Substitutions in a minibinder against a fungal dioxygenase domain

The target was a non-haem dioxygenase N-terminal domain-containing protein from Agaricomycetes.

Target sequence: MSLPIIDILPYLEDDRSPSNEARRREVATKIHNACVDYGFFYLDISSYVDPREPEELTTLARQFFSLPQEEKDKIALKNEDQARGYARLKENVTNGKADNHEGIDWYRPVEKPDKTKPLWGENQWPTVPTFREKYENWVDKMKALGLIVMGA

Starting binder: MPEYRLSISRSERDGETVETLAFELIDDDGNEILVFKRRRNADDDDDDASDDDLLVGRIDDHDDDQ

Every structure and binding outcome here came from computation, not measurement.

1. The first variant carried p.Pro2Tyr, in the binder's N-terminal loop, where proline only grazed target Arg108. It was predicted to be a stronger hit than the starting design and became the running best. Tyr2 made a backbone hydrogen bond with Arg108 and lay against target Leu147, so its ring probably covered hydrophobic surface beyond proline's reach.

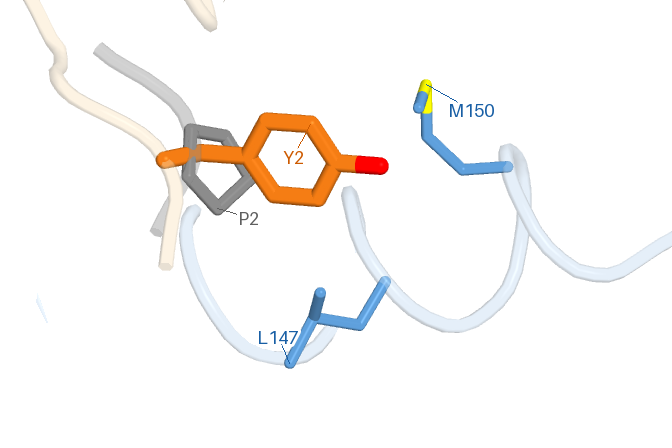
The p.Pro2Tyr site near target Leu147 and Met150, with the old side chain gray, the new one orange and target residues blue. Throughout, dashed lines are the polar contacts of just the one model drawn; the text goes by what most predictions agree on, which may be fewer bonds.

2. Next came p.Glu3Asp, p.Ser11Arg, p.Glu19Thr and p.Asp53Arg. On the target, Glu3 had brushed Arg108, Ser11 had hydrogen-bonded to His101, Glu19 had paired with Arg62, and Asp53 had rested on Tyr42 near Asp44. With these substitutions, the binder appeared in the model to bind more tightly, and all were kept. Asp3 formed a salt bridge with target Arg108, as did Arg11 with Glu91 and Asp99. Thr19 met target Thr58, while Arg53 lay against Ile5 and Tyr42. Better charge matching plausibly helped, though no substitution could be credited alone.

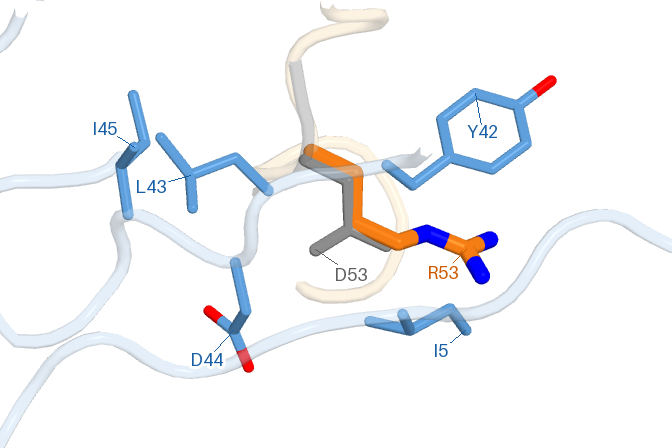
The p.Asp53Arg site with target Ile5, Tyr42 and Asp44.

3. This variant combined p.Leu6His, p.Ala42Leu, p.Leu55Tyr and p.Val56Pro. Leu6 had touched target Trp106, Tyr135 and Val139, and Ala42 had skimmed Arg62. In the fourth strand, Leu55 had covered target Phe40 and Tyr42, while Val56 had paired its backbone with Phe41. The changes sharply decreased predicted affinity and were dropped. Leu42 reached target Arg62, but His6 lost Tyr135, Tyr55 lost Phe40, and Pro56 lost the backbone bond. Proline has no amide hydrogen to donate, making broken strand pairing a likely contributor.

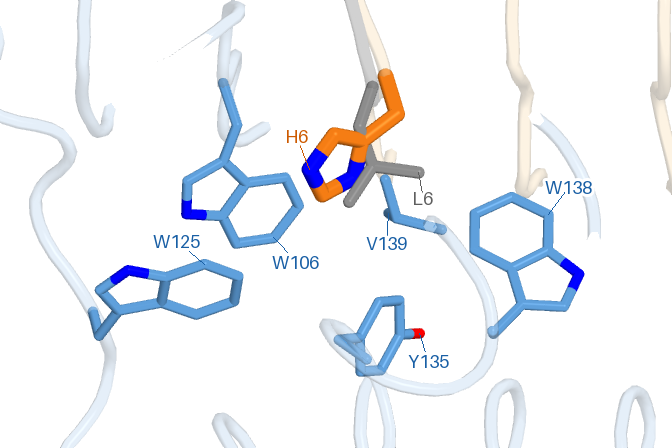
The p.Leu6His site with target Trp106, Tyr135 and Val139.

4. Here the substitutions were p.Arg10Met, p.Arg11Ala, p.Glu12Pro and p.Leu54Glu. Arg10 had bridged to target Glu102, and Arg11 to Glu91 and Asp99. Glu12 had paired its backbone with target Asn100, and Leu54 had touched Leu43 and Ile45. This binder was a weaker predicted hit than the running best, which stayed. Those salt bridges vanished, and Pro12 gave up the backbone bond. Glu54 kept leucine's contacts but put a charge beside hydrophobic side chains. Any of these might have been costly.

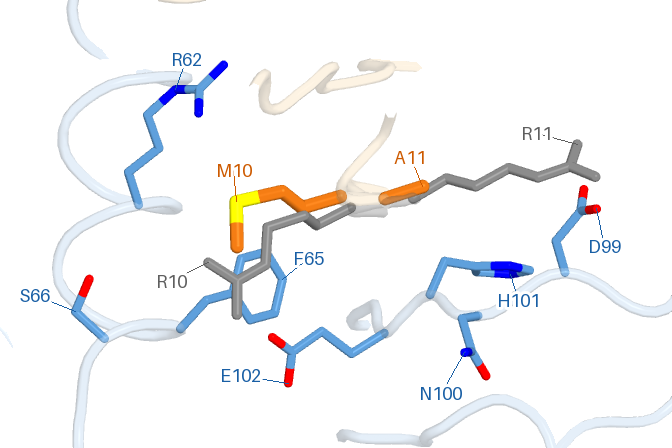
The p.Arg10Met and p.Arg11Ala sites with target Phe65, Asp99, His101 and Glu102.

5. The next pair was p.Leu6Ile and p.Arg58Phe. Leu6 had sat against target Trp106, Tyr135 and Val139, while Arg58 had hydrogen-bonded to the backbone of target Met150 and Ala152. With both, the binder was modelled to bind much less tightly, and neither was kept. Ile6 lost target Tyr135. Phe58 settled among target Cys35, Phe41, Val149 and Met150, but could not donate arginine's side-chain hydrogen bonds. The added packing apparently did not make up for the losses.

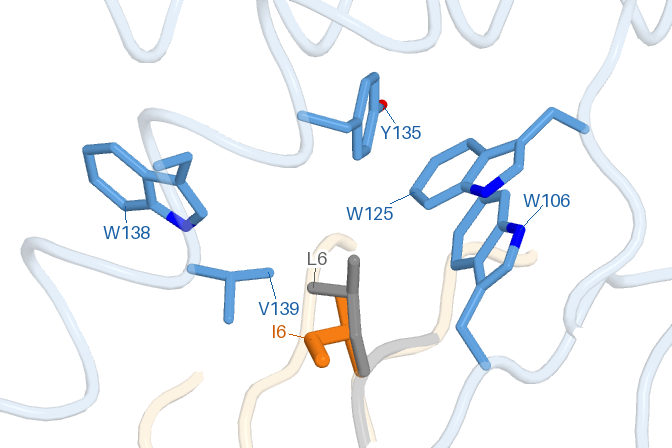
The p.Leu6Ile site with target Trp106, Tyr135 and Val139.

6. Another variant joined p.Leu6Ser, beside target Trp106, Tyr135 and Val139, with p.Gly57Arg, where glycine had scarcely reached target Gly39 and Phe40. Together they increased predicted affinity, giving a new running best. Ser6 kept the backbone pairing with target Trp106 and hydrogen-bonded to Tyr135, as did the backbone of binder Ser7. Arg57 lay against target Phe40. A small hydroxyl may have suited Tyr135, which histidine and isoleucine had both missed, although Arg57 could equally have supplied the gain.

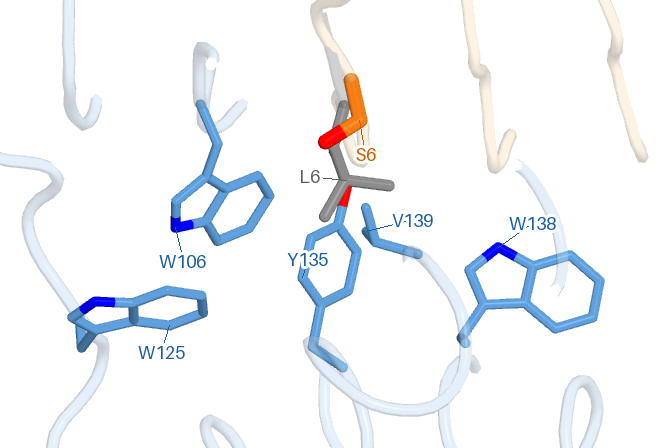
The p.Leu6Ser site with target Trp106, Tyr135 and Val139.

7. Then came p.Arg10Glu, p.Arg38Phe and p.Asp52Arg. Arg10 had bridged to target Glu102 near Lys72, Arg38 had bonded to Glu55 and Thr58, and Asp52 had paired its backbone with Ile45. The binder was predicted to be a comparable hit to the running best, which remained. Glu10 touched target Arg62 but sat near the like-charged Glu102. Phe38 leaned on target Pro54 and Thr58, and Arg52 retained only Pro51. New packing may have offset the lost polar bonds.

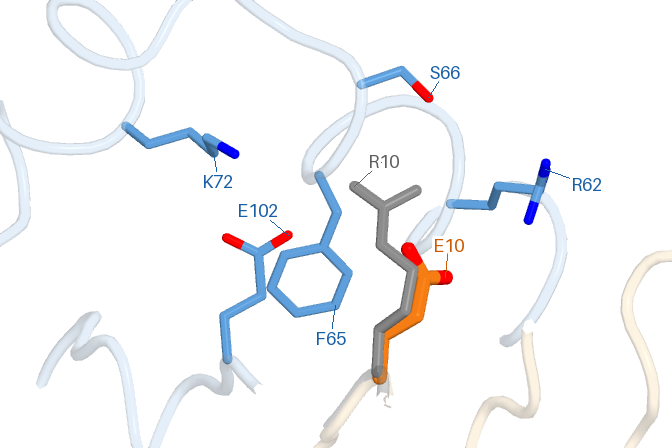
The p.Arg10Glu site with target Arg62, Phe65, Lys72 and Glu102.

8. This variant carried p.Arg40Leu and p.Leu54Arg. Arg40 had formed a salt bridge with target Glu55, while Leu54 had paired with the backbone of target Leu43 and nestled against Ile45 and Trp138. With these, the binder appeared far less tightly bound in the prediction, and they were discarded. Leu40 lost the bridge, Arg54 touched only target Tyr42, and binder Leu34 and Phe36 shed helix contacts. A charge at a hydrophobic site probably displaced the fourth strand, though the lost bridge may also have mattered.

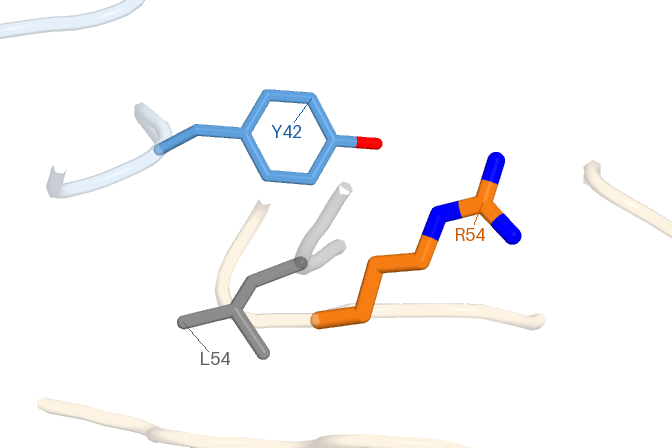
The p.Leu54Arg site with target Tyr42, the old binder laid onto the new pose.

9. Now p.Arg10Glu was made alone, where arginine had contacted target Phe65 and Glu102 near Lys72. The change left predicted affinity essentially unaltered and was not adopted. Glu10 kept the backbone pairing with target Glu102 and bridged to Arg62 instead. With both charges nearby on the target, either residue apparently met one attraction and one repulsion.

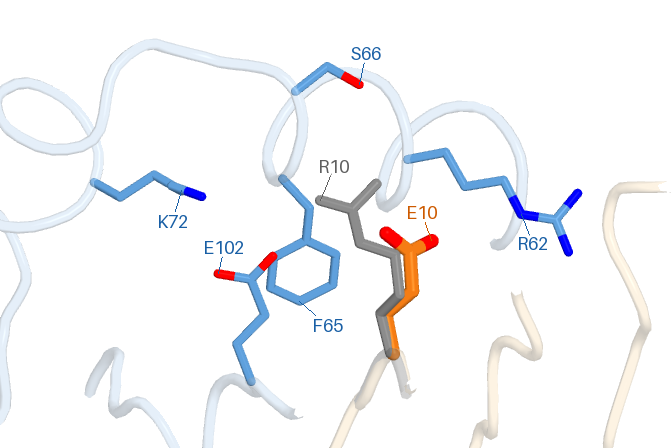
The p.Arg10Glu site with target Arg62, Lys72 and Glu102.

10. The substitution p.Tyr4Glu replaced a first-strand ring that lay against target Arg108, Val139 and Lys143. The result was a comparable predicted hit, so the running best stood. Glu4 held the backbone bond to target Arg108 and lost Val139, but gained a salt bridge with Lys143, which plausibly compensated.

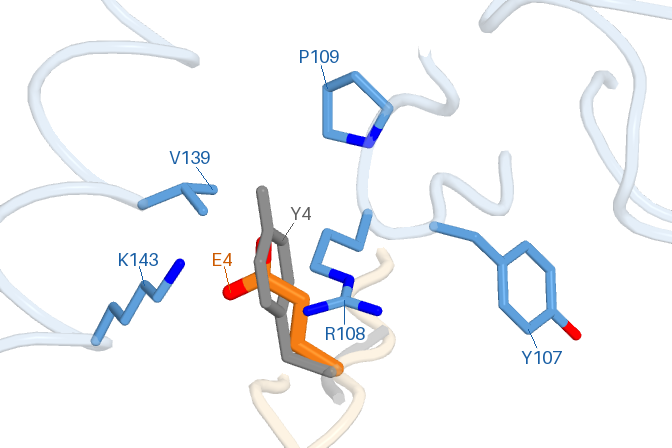
The p.Tyr4Glu site with target Arg108, Val139 and Lys143.

11. With p.Met1Gly, at a terminus that only brushed target Arg108, the binder was expected to bind about as tightly, and methionine stayed. Gly1 made no lasting contact, suggesting that this side chain had contributed little.

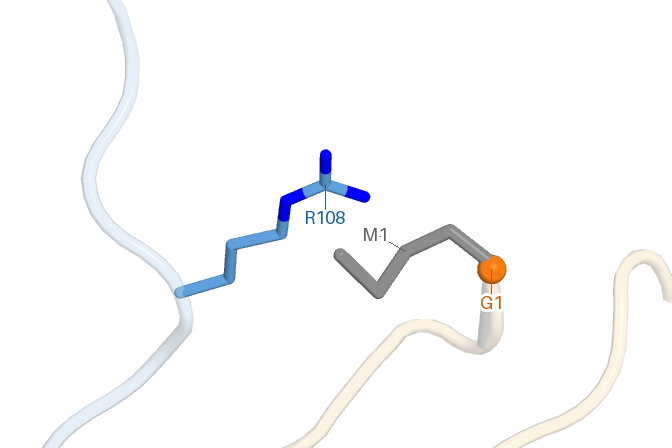
The p.Met1Gly site with target Arg108.

12. The p.Glu12Gln change removed a charge from a residue whose backbone paired with target Asn100. It did not appreciably alter predicted affinity and was set aside. Gln12 made the same bond, which presumably needed no side-chain charge.

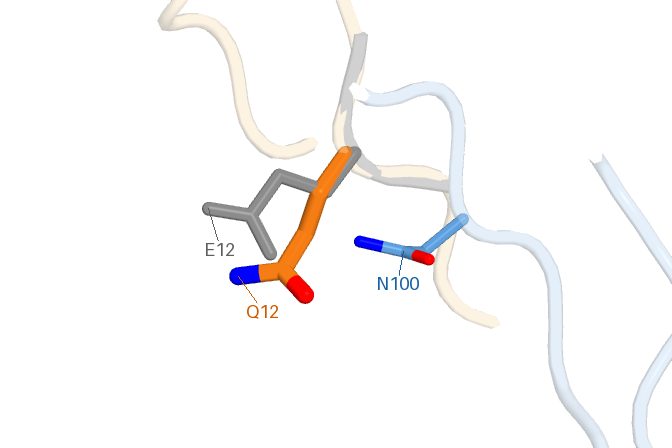
The p.Glu12Gln site with target Asn100.

13. In the fourth strand came p.Leu55Met and p.Val56Thr. Leu55 had covered target Phe40 and Tyr42, and Val56 had touched Phe41 and Leu43. This binder was computed to be a comparable hit, and the running best was retained. Met55 kept only target Tyr42, whereas Thr56 preserved all of valine's contacts, including the backbone bond. Threonine's similar branched shape probably kept the strand in place.

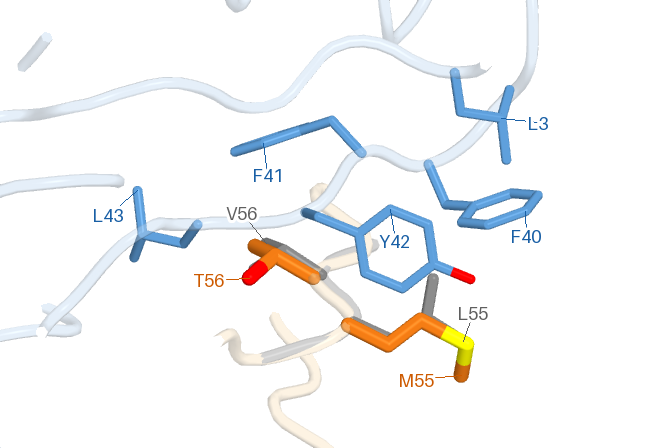
The p.Val56Thr and p.Leu55Met sites with target Phe40, Phe41, Tyr42 and Leu43.

14. Next were p.Leu54Lys and p.Arg58Lys. Leu54 had engaged target Leu43, Ile45 and Trp138, and Arg58 had bonded to the backbone of target Val149 and Ala152. With both lysines, the binder appeared to bind less tightly in the model, so they were dropped. Lys54 lost its backbone pairing and touched only target Tyr42, while Lys58 merely skimmed Gly39 and Phe40. The strand seemed to have slipped, and positive charge alone did not preserve Arg58's bonds.

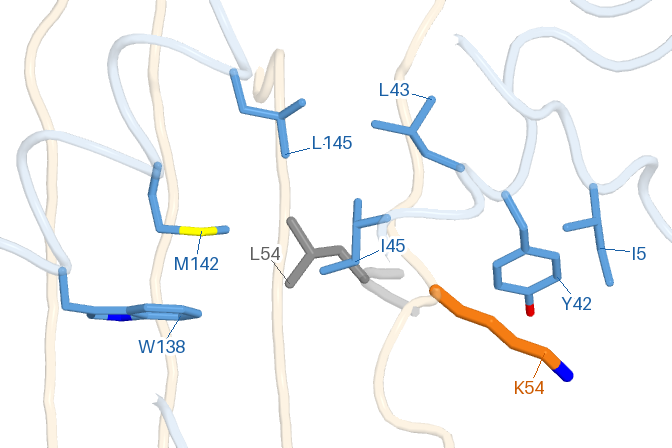
The p.Leu54Lys site with target Tyr42, Leu43, Ile45 and Trp138.

15. The p.Glu12Asp change shortened the residue paired with target Asn100. Predicted affinity stayed about the same, as did the running best. Asp12 retained the backbone bond, so side-chain length seemed unimportant too.

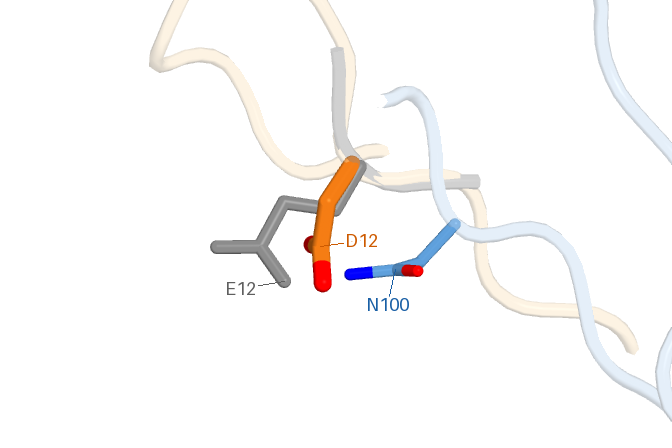
The p.Glu12Asp site with target Asn100.

16. This variant introduced p.Arg5Phe and p.Leu34Phe. Arg5 had rested on target Tyr107, and Leu34 on Gly146, Val149 and Met150. It was predicted to be a weaker hit than the running best and went no further. Phe5 touched target Asp105 and Tyr107, Phe34 lost Gly146, and binder Phe36 came away from target Val149. The rigid ring at position 34 may have fitted that helix poorly, although Phe5 also put a nonpolar group beside an acid.

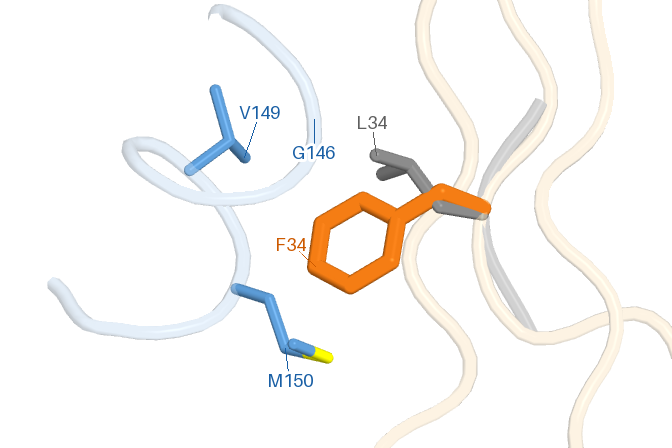
The p.Leu34Phe site with target Gly146, Val149 and Met150.

17. With p.Glu12Gln and p.Arg13Lys, at residues contacting target Asn100 and Asp99 respectively, the binder was modelled to bind about as tightly. Neither was carried forward. Both contacts persisted, probably because the backbone and the positive charge at position 13 were conserved.

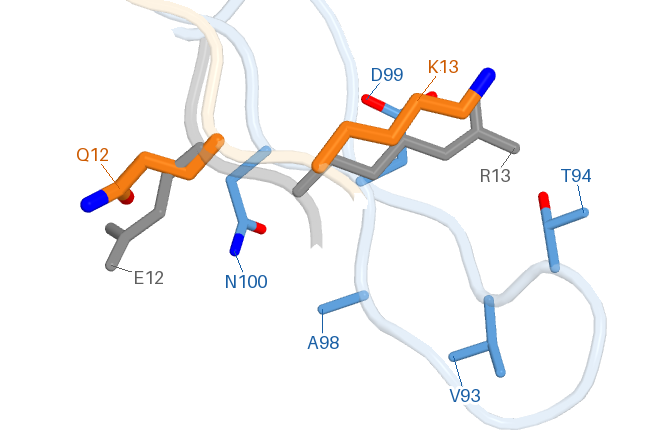
The p.Glu12Gln and p.Arg13Lys sites with target Asp99 and Asn100.

18. Then came p.Ser7Val, p.Phe36Gln and p.Arg57Leu. Ser7 had contacted target Asp105 and Tyr135, Phe36 had covered Met142, Leu145, Gly146 and Val149, and Arg57 had lain on Phe40. The changes greatly decreased predicted affinity and were discarded. Val7 barely reached the target, Gln36 made no stable contact, and binder Leu34 also left the helix. Leu57 paired with target Phe41, suggesting a shifted strand. Losing Phe36's hydrophobic anchor was a plausible cause, but it was not tested alone.

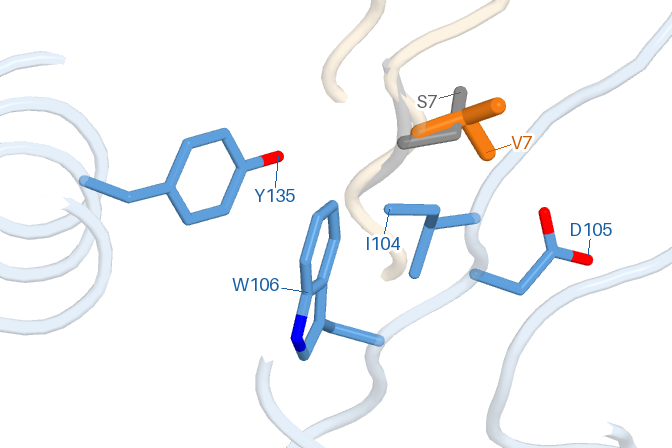
The p.Ser7Val site with target Asp105, Trp106 and Tyr135.

19. This variant combined p.Arg10Glu, p.Asp51Ala and p.Asp52Arg. Arg10 had bridged to target Glu102, Asp51 had made no lasting contact, and Asp52 had touched target Ile45, Ser46 and Pro51. The binder was a stronger predicted hit and became the running best. Glu10 bridged to target Arg62, Ala51 grazed Pro51, and Arg52 bridged to Asp44 while keeping the backbone bond to Ile45. Since Glu10 alone had been neutral, the less acidic loop probably helped. Arg52 had brought no net gain in variant 7, however, so any benefit may have depended on having Ala51 or keeping Arg38.

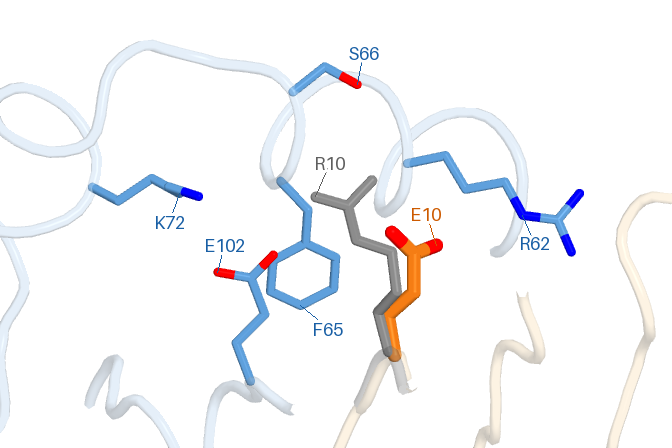
The p.Arg10Glu site with target Arg62, Phe65 and Glu102.

That design was the best overall. It carried the substitutions of variants 1, 2, 6 and 19, and was predicted to bind far better than the start, with a confidently modelled interface.

Final binder: MYDYRSSISERERDGETVTTLAFELIDDDGNEILVFKRRRNADDDDDDASARRLLVRRIDDHDDDQ

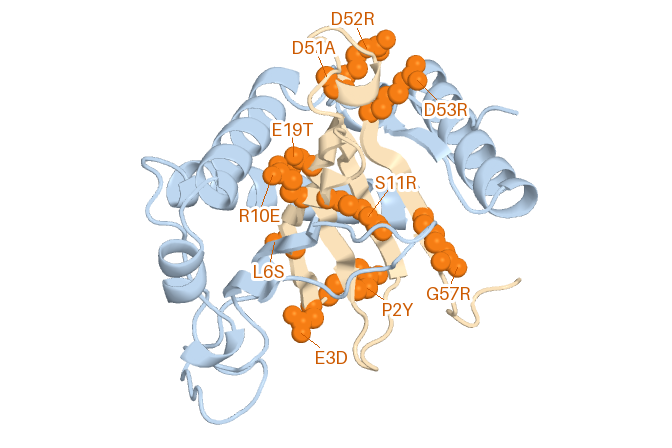
The whole final complex, with the target pale blue, the binder pale orange and side chains differing from the start as orange spheres.

The predictions favored a binder that paired backbones along two target edges: its first strand with Asn100 to Arg108, and its fourth with Phe41 and Leu43. Hydrophobic binder residues filled the surface between, with Ile8 near target Phe65 and Tyr135, Leu34 and Phe36 on the helix from Met142 to Met150, and Leu54 against Ile45 and Trp138. Tyr2 on target Leu147 was the only gain isolated to one substitution.

Among polar binder residues, the favored designs had Ser6 beside target Tyr135, arginines near Asp44, Glu55 and Asp99, and Arg58 bonding to the backbone around Ala152. Binder positions 1, 4, 10, 12 and 13 tolerated the swaps that preserved or traded their contacts, or had little to lose. Although the evidence came from combined substitutions, the predictions argued against proline in the paired strands, charge at position 54, a polar residue at 36, a ring at 34, and replacing Arg58.